Substitutions in a minibinder against a DUF1850 domain-containing protein

The surface this binder covers is mostly beta strand, with a few adjoining loops, on a DUF1850 domain-containing protein from Gammaproteobacteria. It offers a strand for backbone pairing, surrounded by hydrophobic, polar and charged side chains. All structures and binding outcomes here are computed, not measured.

Target sequence: MLSKRHNKQWLFTLGAITALSVFIVSRPMSVVQFASDDFKCTSSLHTFELQWIHSVEKELWQETYAIAGQQLLLTATQFKTFGAGTPSSADVIASTDGWLHYKIDRLLPRIHWVVSRNVKSTVLTELGIWPLYQDFADYAEIQIQVMQVPRWHYFTQESCDDYFKRP

Starting 80-residue minibinder: DDDDPDVQYLYSRMEDFYADNPNVEEVSYEGFRDEDDPDIIHFGAEIFAGDDQYIMPEKPGTAEEMDDLVDMFFGIVLSN

Computed backbone of the complex, before any changes:
């Protein structure tokens, strides 16, 4: 009969499991915070788009952002092909369905976005659409930034994801 | 339009803000008079300051309303 495993081996196994668990839940993660005055929420998005209506012929404009470490990366601007207001300094990547796609690789610590009902300021994500103009005062400032938080802390914060699934 | 005095005034306000504030790295703006309602201007702007990006998407309003919005936008930039 093999020697019985006693409390010492079980204690070492429990200690290893505990240490691994603390390591996993304490690992930092990047989250995106959306904040205004009295409101804030976070999400584990890797990318999102800011969308609004350009007043000329009521075309949609979009800016695409990705998470890059502790910063936001503005990766592209898209709008429908028109004459006036076209950016001249950005590289053109592609045109799909009448959209121009300008590649912009700009790192930003934070965005301050003034929302408006007239242009229907909206956040687009893989999880859904958040029409900010419906939930905030007209001309409210929405601050968007990346935060590094432990994984356990993320689950204690108000989630932006509940707003992305709104119909 | 290039020669609309209300639009040109708003442009000058953006340029003055850039000139007067050394932490402002870049300004971008566009405005035009509404084709159907002569009392309405469309104006939008973007400011990069302190490495942050500030966006006021194009909005319609009277010249006075746009001037007030530009004041508010500058206040947001200056408060950070």
């Amino acid at each position: 009969m093999l020697s019985k495993r006693h409390n010492k081996q079980w204690l070492f196994t429990l200690g290893a499991i505990t240490a691994l668990s603390v390591f996993i839940v304490s690992r930092p993660m990047s989250v995106v915070q959306f904040a205004s005055d009295d409101f804030k929420c976070t999400s584990s998005l890797h990318t999102f788009e800011l969308q609004w209506i350009h007043s000329v012929e009521k075309e949609l404009w979009q800016e695409t952002y990705a998470i890059a470490g502790q910063q936001l990366l503005l990766t592209a601007t898209q709008f429908k092909t028109f004459g006036a207001g076209t950016p001249s300094s950005a590289d053109v990547i592609a045109s799909t369905d009448g959209w121009l796609h300008y590649k912009i690789d700009r790192l930003l610590p934070r965005i301050h976005w003034v929302v408006s009902r007239n242009v229907k300021s909206t956040v687009l994500t893989e999880l859904g659409i958040w029409p900010l103009y419906q939930d905030f005062a007209d001309y409210a400032e929405i601050q968007i930034q990346v935060m590094q938080v432990p994984r356990w802390h993320y689950f204690t914060q108000e989630s932006c994801d509940d707003y992305f699934k709104r119909p | 339009d290039d020669d609309d005095p209300d639009v040109q005034y708003l442009y000058s306000r953006m340029e003055d803000f850039y000139a007067d504030n050394p932490n402002v790295e870049e300004v971008s703006y566009e405005g035009f008079r509404d084709e159907d309602d002569p009392d309405i201007i469309h104006f939008g702007a973007e400011i990069f300051a302190g490495d942050d990006q500030y966006i006021m998407p194009e909005k319609p309003g009277t010249a006075e309303e746009m001037d007030d919005l530009v004041d508010m936008f500058f206040g947001i930039v200056l408060s950070n």

The binder's third strand pairs with the target, Gln53 and Ile55 making backbone hydrogen bonds to the stretch from target Arg110 to Val114. The binder's second helix lies against target Val114, Tyr139 and Glu141. Each design makes one substitution in the working design, meaning the best so far, and is compared with it.

Should Q53Y be made, recognition of the target is predicted to improve greatly. Binder Gln53, in the third strand, hydrogen bonds to target Tyr65 and rests against Leu108. Tyrosine keeps the backbone pairing and the leucine contact, hydrogen bonds to target Glu63 instead, and packs against both Glu63 and Ile111. Binder Ile55 also reaches target Ile111. The ring probably fills this partly hydrophobic site better while still offering a polar tip. Q53Y enters the working design.

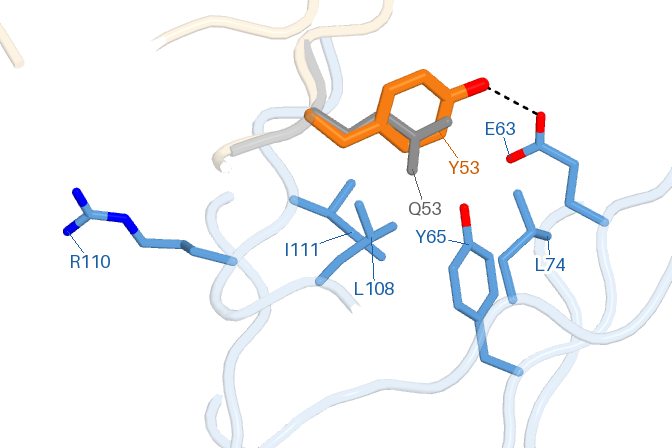
Q53Y near target Glu63, Tyr65, Leu108 and Ile111, with the old side chain gray, the new one orange and target residues blue. Throughout, dashed lines are the polar contacts of just the one model drawn; some don't hold up in repeat predictions, and the text doesn't count them.

For the Y54H variant, predicted affinity falls relative to the working design. Either ring at this third-strand position lies against target His112. Binder Asp51 gains a backbone hydrogen bond to target Arg110, but binder Ile55 and Phe73 lose touch with target Ile111 and Val114, respectively. The smaller, more polar histidine may support the surrounding packing less well, and Tyr54 stays.

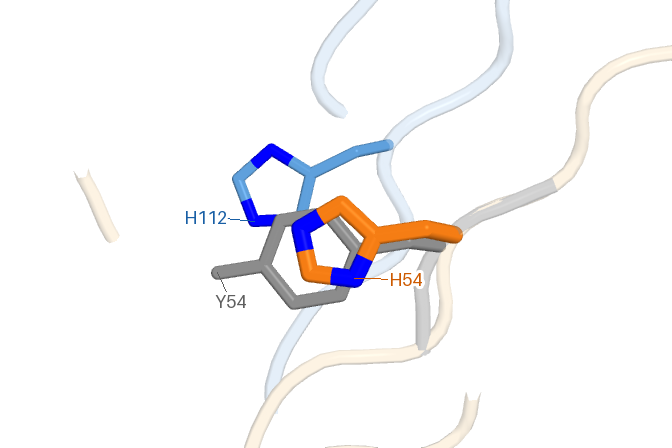
Y54H beside target His112.

K59E improves predicted affinity for the target. Binder Lys59, in the fourth strand, only leans on target Tyr139. Glutamate retains that contact and adds hydrogen bonds to the target's loop residues Ser116 and Asn118. Binder Met72 also meets target Val114, although binder Tyr53 and Ile55 let go of target Ile111. A carboxylate is a good acceptor for hydroxyl and amide donors, which plausibly explains the gain. The working design now carries Q53Y and K59E.

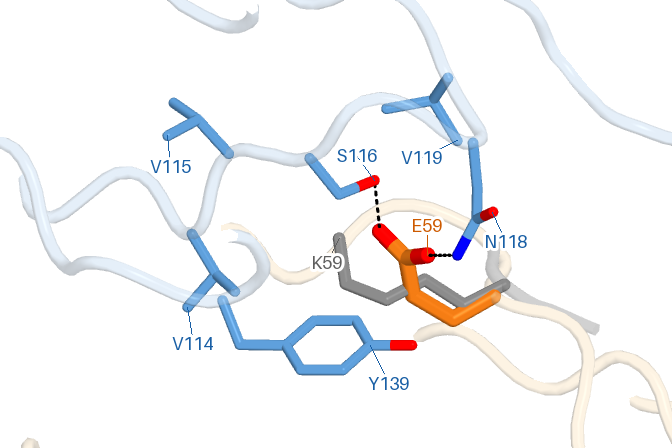
K59E with target Ser116, Asn118, Tyr139 and their neighbors.

With I76M, recognition is expected to continue essentially unaltered. Binder Ile76, on the second helix, touches target Glu141. The longer methionine also reaches target His112 and Val114, while binder Asn80 loses its packing against that histidine. This may be an even trade, and isoleucine is kept.

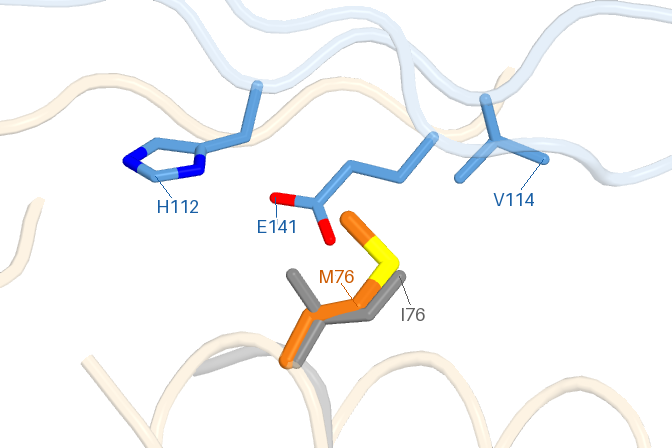
I76M among target His112, Val114 and Glu141.

For the D52Y variant, modelled affinity stays about level. Binder Asp52, in the third strand, lies against target Arg110 and His112, forming a salt bridge with the first and a hydrogen bond with the second. Tyrosine gives up both polar bonds but touches both residues and target Pro109, and binder Tyr53 regains target Ile111. Broader packing seems to compensate without offering an advantage, so Asp52 remains.

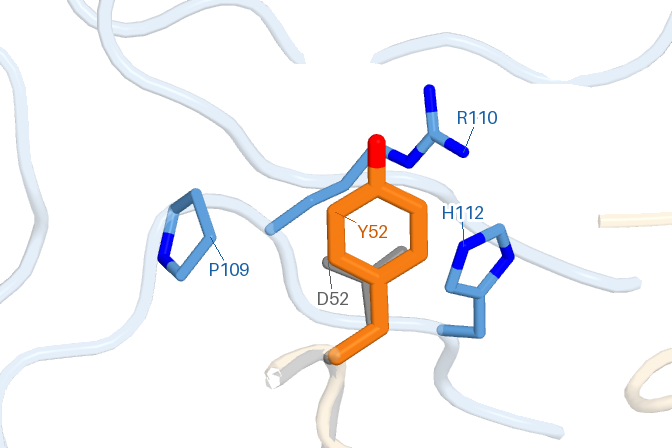
D52Y next to target Pro109, Arg110 and His112.

P60K leaves predicted affinity much as it is. Binder Pro60, in the fourth strand, sits against target Asn118, which lysine only grazes. Loosening that contact at no clear cost suggests it contributes little. The working design keeps proline.

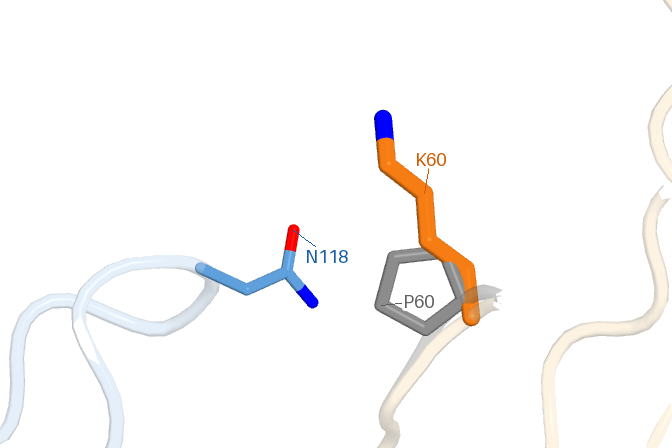
P60K alongside target Asn118.

Should D51Y be made, computed recognition will hardly change. Aspartate and tyrosine both rest on target Pro109 from this binder loop. Aromatic rings often stack well on proline, but here the larger side chain finds no additional partner. Elsewhere, binder Glu58 loses its hydrogen bond and packing with target His54. The substitution is not carried forward.

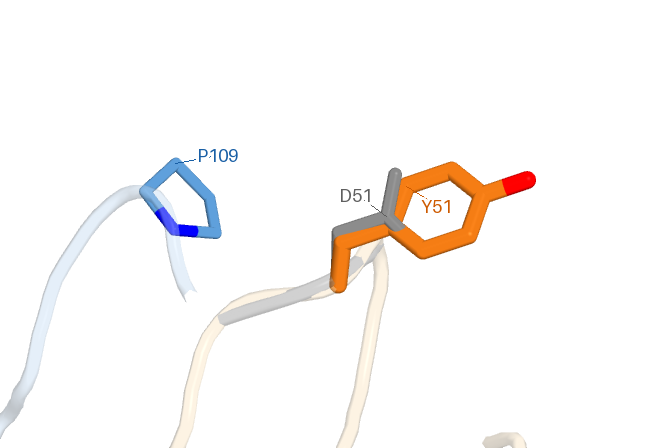
D51Y beside target Pro109.

For the F73R variant, predicted affinity drops. Binder Phe73, on the second helix, covers target Val114. Arginine still touches that valine, reaches target Glu141 and hydrogen bonds to the backbone of Tyr139. Binder Asp51 gains a salt bridge and a backbone hydrogen bond with target Arg110, and binder Tyr53 regains target Ile111. Against that, binder Met72 leaves target Val114 and binder Glu58 leaves target His54. One likely reading is that the new polar bonds cannot repay the cost of placing a charge in a hydrophobic patch. Phe73 is retained.

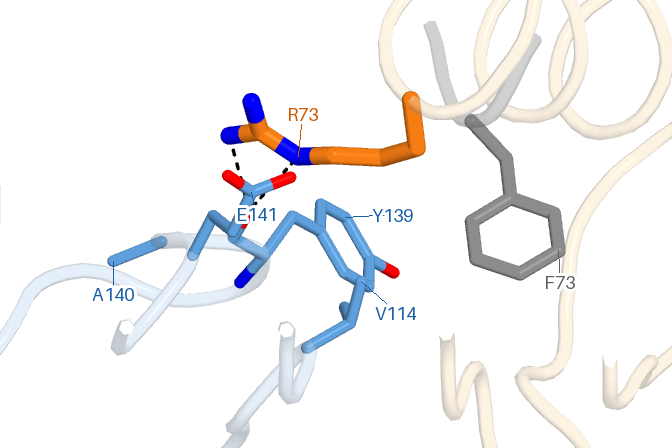
F73R with target Val114, Tyr139, Ala140 and Glu141.

Y53R leaves computed affinity roughly where it is. Binder Tyr53 hydrogen bonds to and packs against target Glu63. Arginine forms a salt bridge there and a hydrogen bond to target Tyr65, preserving the backbone pairing and the contact with Leu108. Binder Glu46 no longer sits near the like charge of target Glu63, but hydrogen bonds from binder Glu58 to target His54 and from binder Asn80 to target Arg110 disappear. Tyrosine and arginine both engage the target glutamate, as the original glutamine does not, which may be why they fare alike. Tyrosine stays.

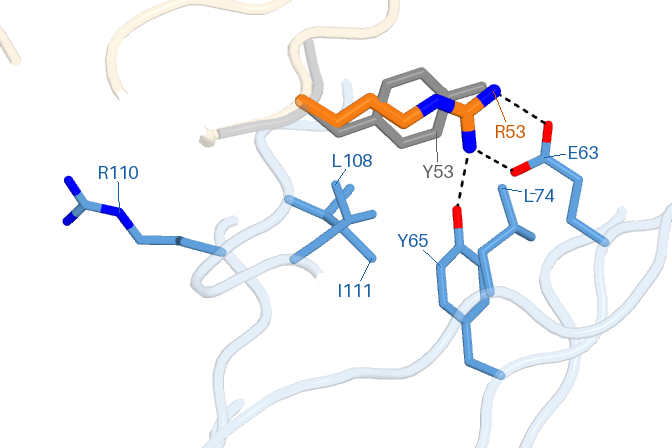
Y53R near target Glu63, Tyr65, Leu108 and Ile111.

If D52I is made, recognition is predicted to hold about steady. Isoleucine keeps only the packing against target Arg110, losing binder Asp52's salt bridge and its contacts with target His112. Binder Tyr53 picks up target Ile111, while binder Glu58 and Asn80 come away from target His54 and His112, respectively. The contacts do not explain why these losses cost so little. Isoleucine is not adopted.

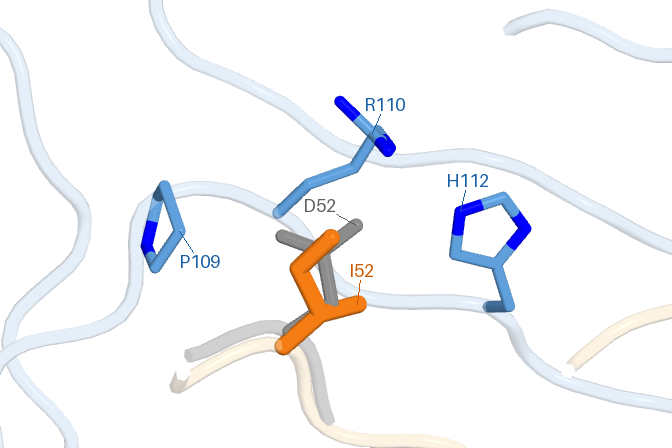
D52I with target Pro109, Arg110 and His112.

For the D51S variant, expected affinity is on a par with the working design. Serine touches target Pro109 as binder Asp51 does. Binder Glu30 gains a contact with target Ala84, and binder Glu58 loses its hydrogen bond to target His54. Acidic, aromatic and small polar residues all behave similarly here, so this loop position appears permissive. It remains aspartate.

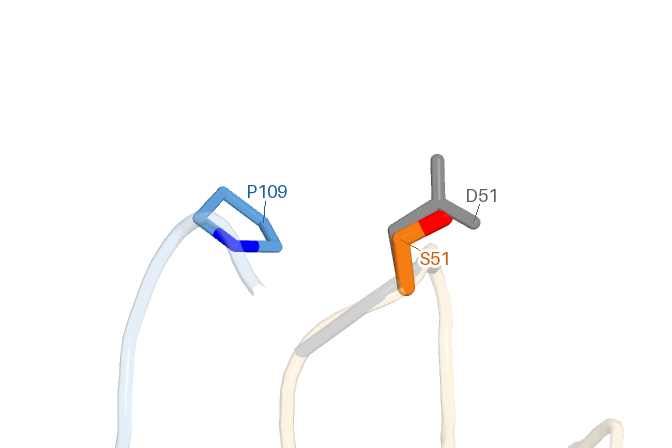
D51S next to target Pro109.

N80Q makes no clear difference to predicted affinity. At the binder's C-terminus, asparagine and glutamine each hydrogen bond to target Arg110 and lie against His112. A chain end can presumably accommodate the extra methylene while presenting the same amide. Asn80 is kept.

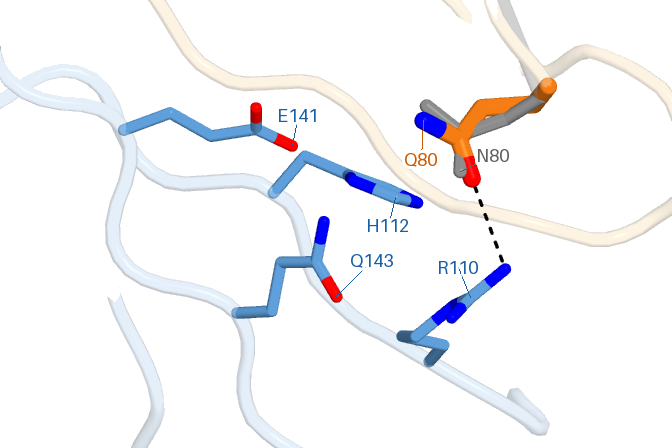
N80Q near target Arg110, His112, Glu141 and Gln143.

Should I76F be made, modelled recognition will remain about the same. Phenylalanine keeps binder Ile76's contact with target Glu141 and adds Val114, and binder Met72 reaches target Tyr139. As with methionine, binder Asn80 stops packing against target His112. Extra bulk here seems to redistribute contacts without net benefit, so Ile76 stays.

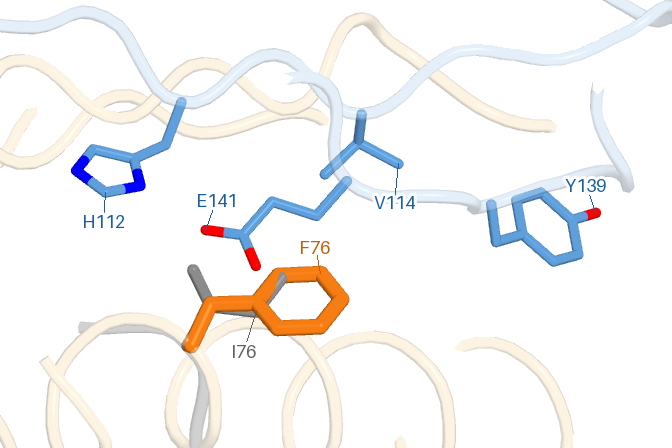
I76F among target His112, Val114, Tyr139 and Glu141.

For the E26R variant, predicted affinity stays roughly level. Binder Glu26, in the first strand, forms a salt bridge with target Arg106, whereas arginine finds no lasting partner. Neighboring binder Glu25 takes over the bridge, which probably cushions the charge reversal. The working design retains Glu26.

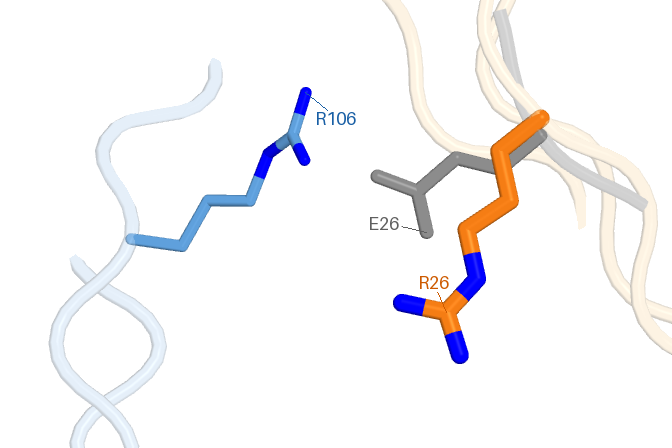
E26R with target Arg106.

D52E leaves expected affinity essentially as is. Glutamate preserves binder Asp52's salt bridge to target Arg110 and hydrogen bond to His112, though it no longer packs against the histidine. Binder Tyr53 again meets target Ile111. The longer acid appears to do much the same job and is not taken up.

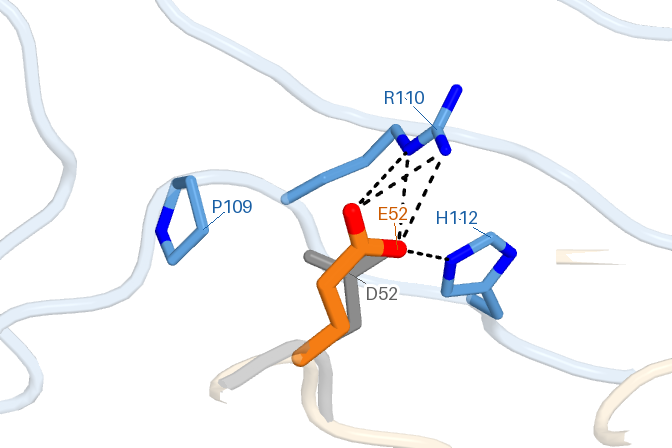
D52E beside target Pro109, Arg110 and His112.

The best design overall carries Q53Y and K59E. It is predicted to bind far better than the starting design, and its interface is modelled with confidence.

Final sequence: DDDDPDVQYLYSRMEDFYADNPNVEEVSYEGFRDEDDPDIIHFGAEIFAGDDYYIMPEEPGTAEEMDDLVDMFFGIVLSN

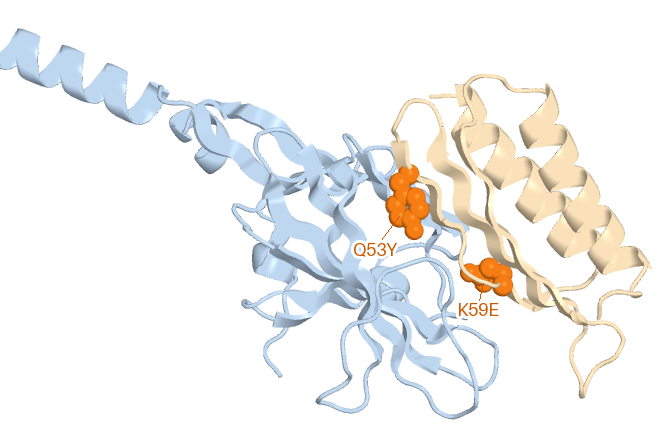
The final complex, with the target pale blue, the binder pale orange and the Q53Y and K59E side chains as orange spheres.

The predictions favor a binder that pairs its backbone, through positions 53 and 55, with the target strand from Arg110 to Val114, while binder Ile55 and Pro57 cover target Trp52 and Trp113. At binder position 53 they favor a large side chain that lies on target Leu108 and offers Glu63 a polar partner, with tyrosine and arginine about equal. At binder position 59 they favor glutamate, within hydrogen bonding reach of target Ser116 and Asn118.

They also favor keeping the aromatic binder residues Tyr54, against target His112, and Phe73, against target Val114. Histidine at the former and arginine at the latter are the substitutions to avoid. Binder positions 26, 51, 52, 60, 76 and 80 tolerate the replacements tried without gaining from them, so extra contacts alone are no reason to expect tighter binding.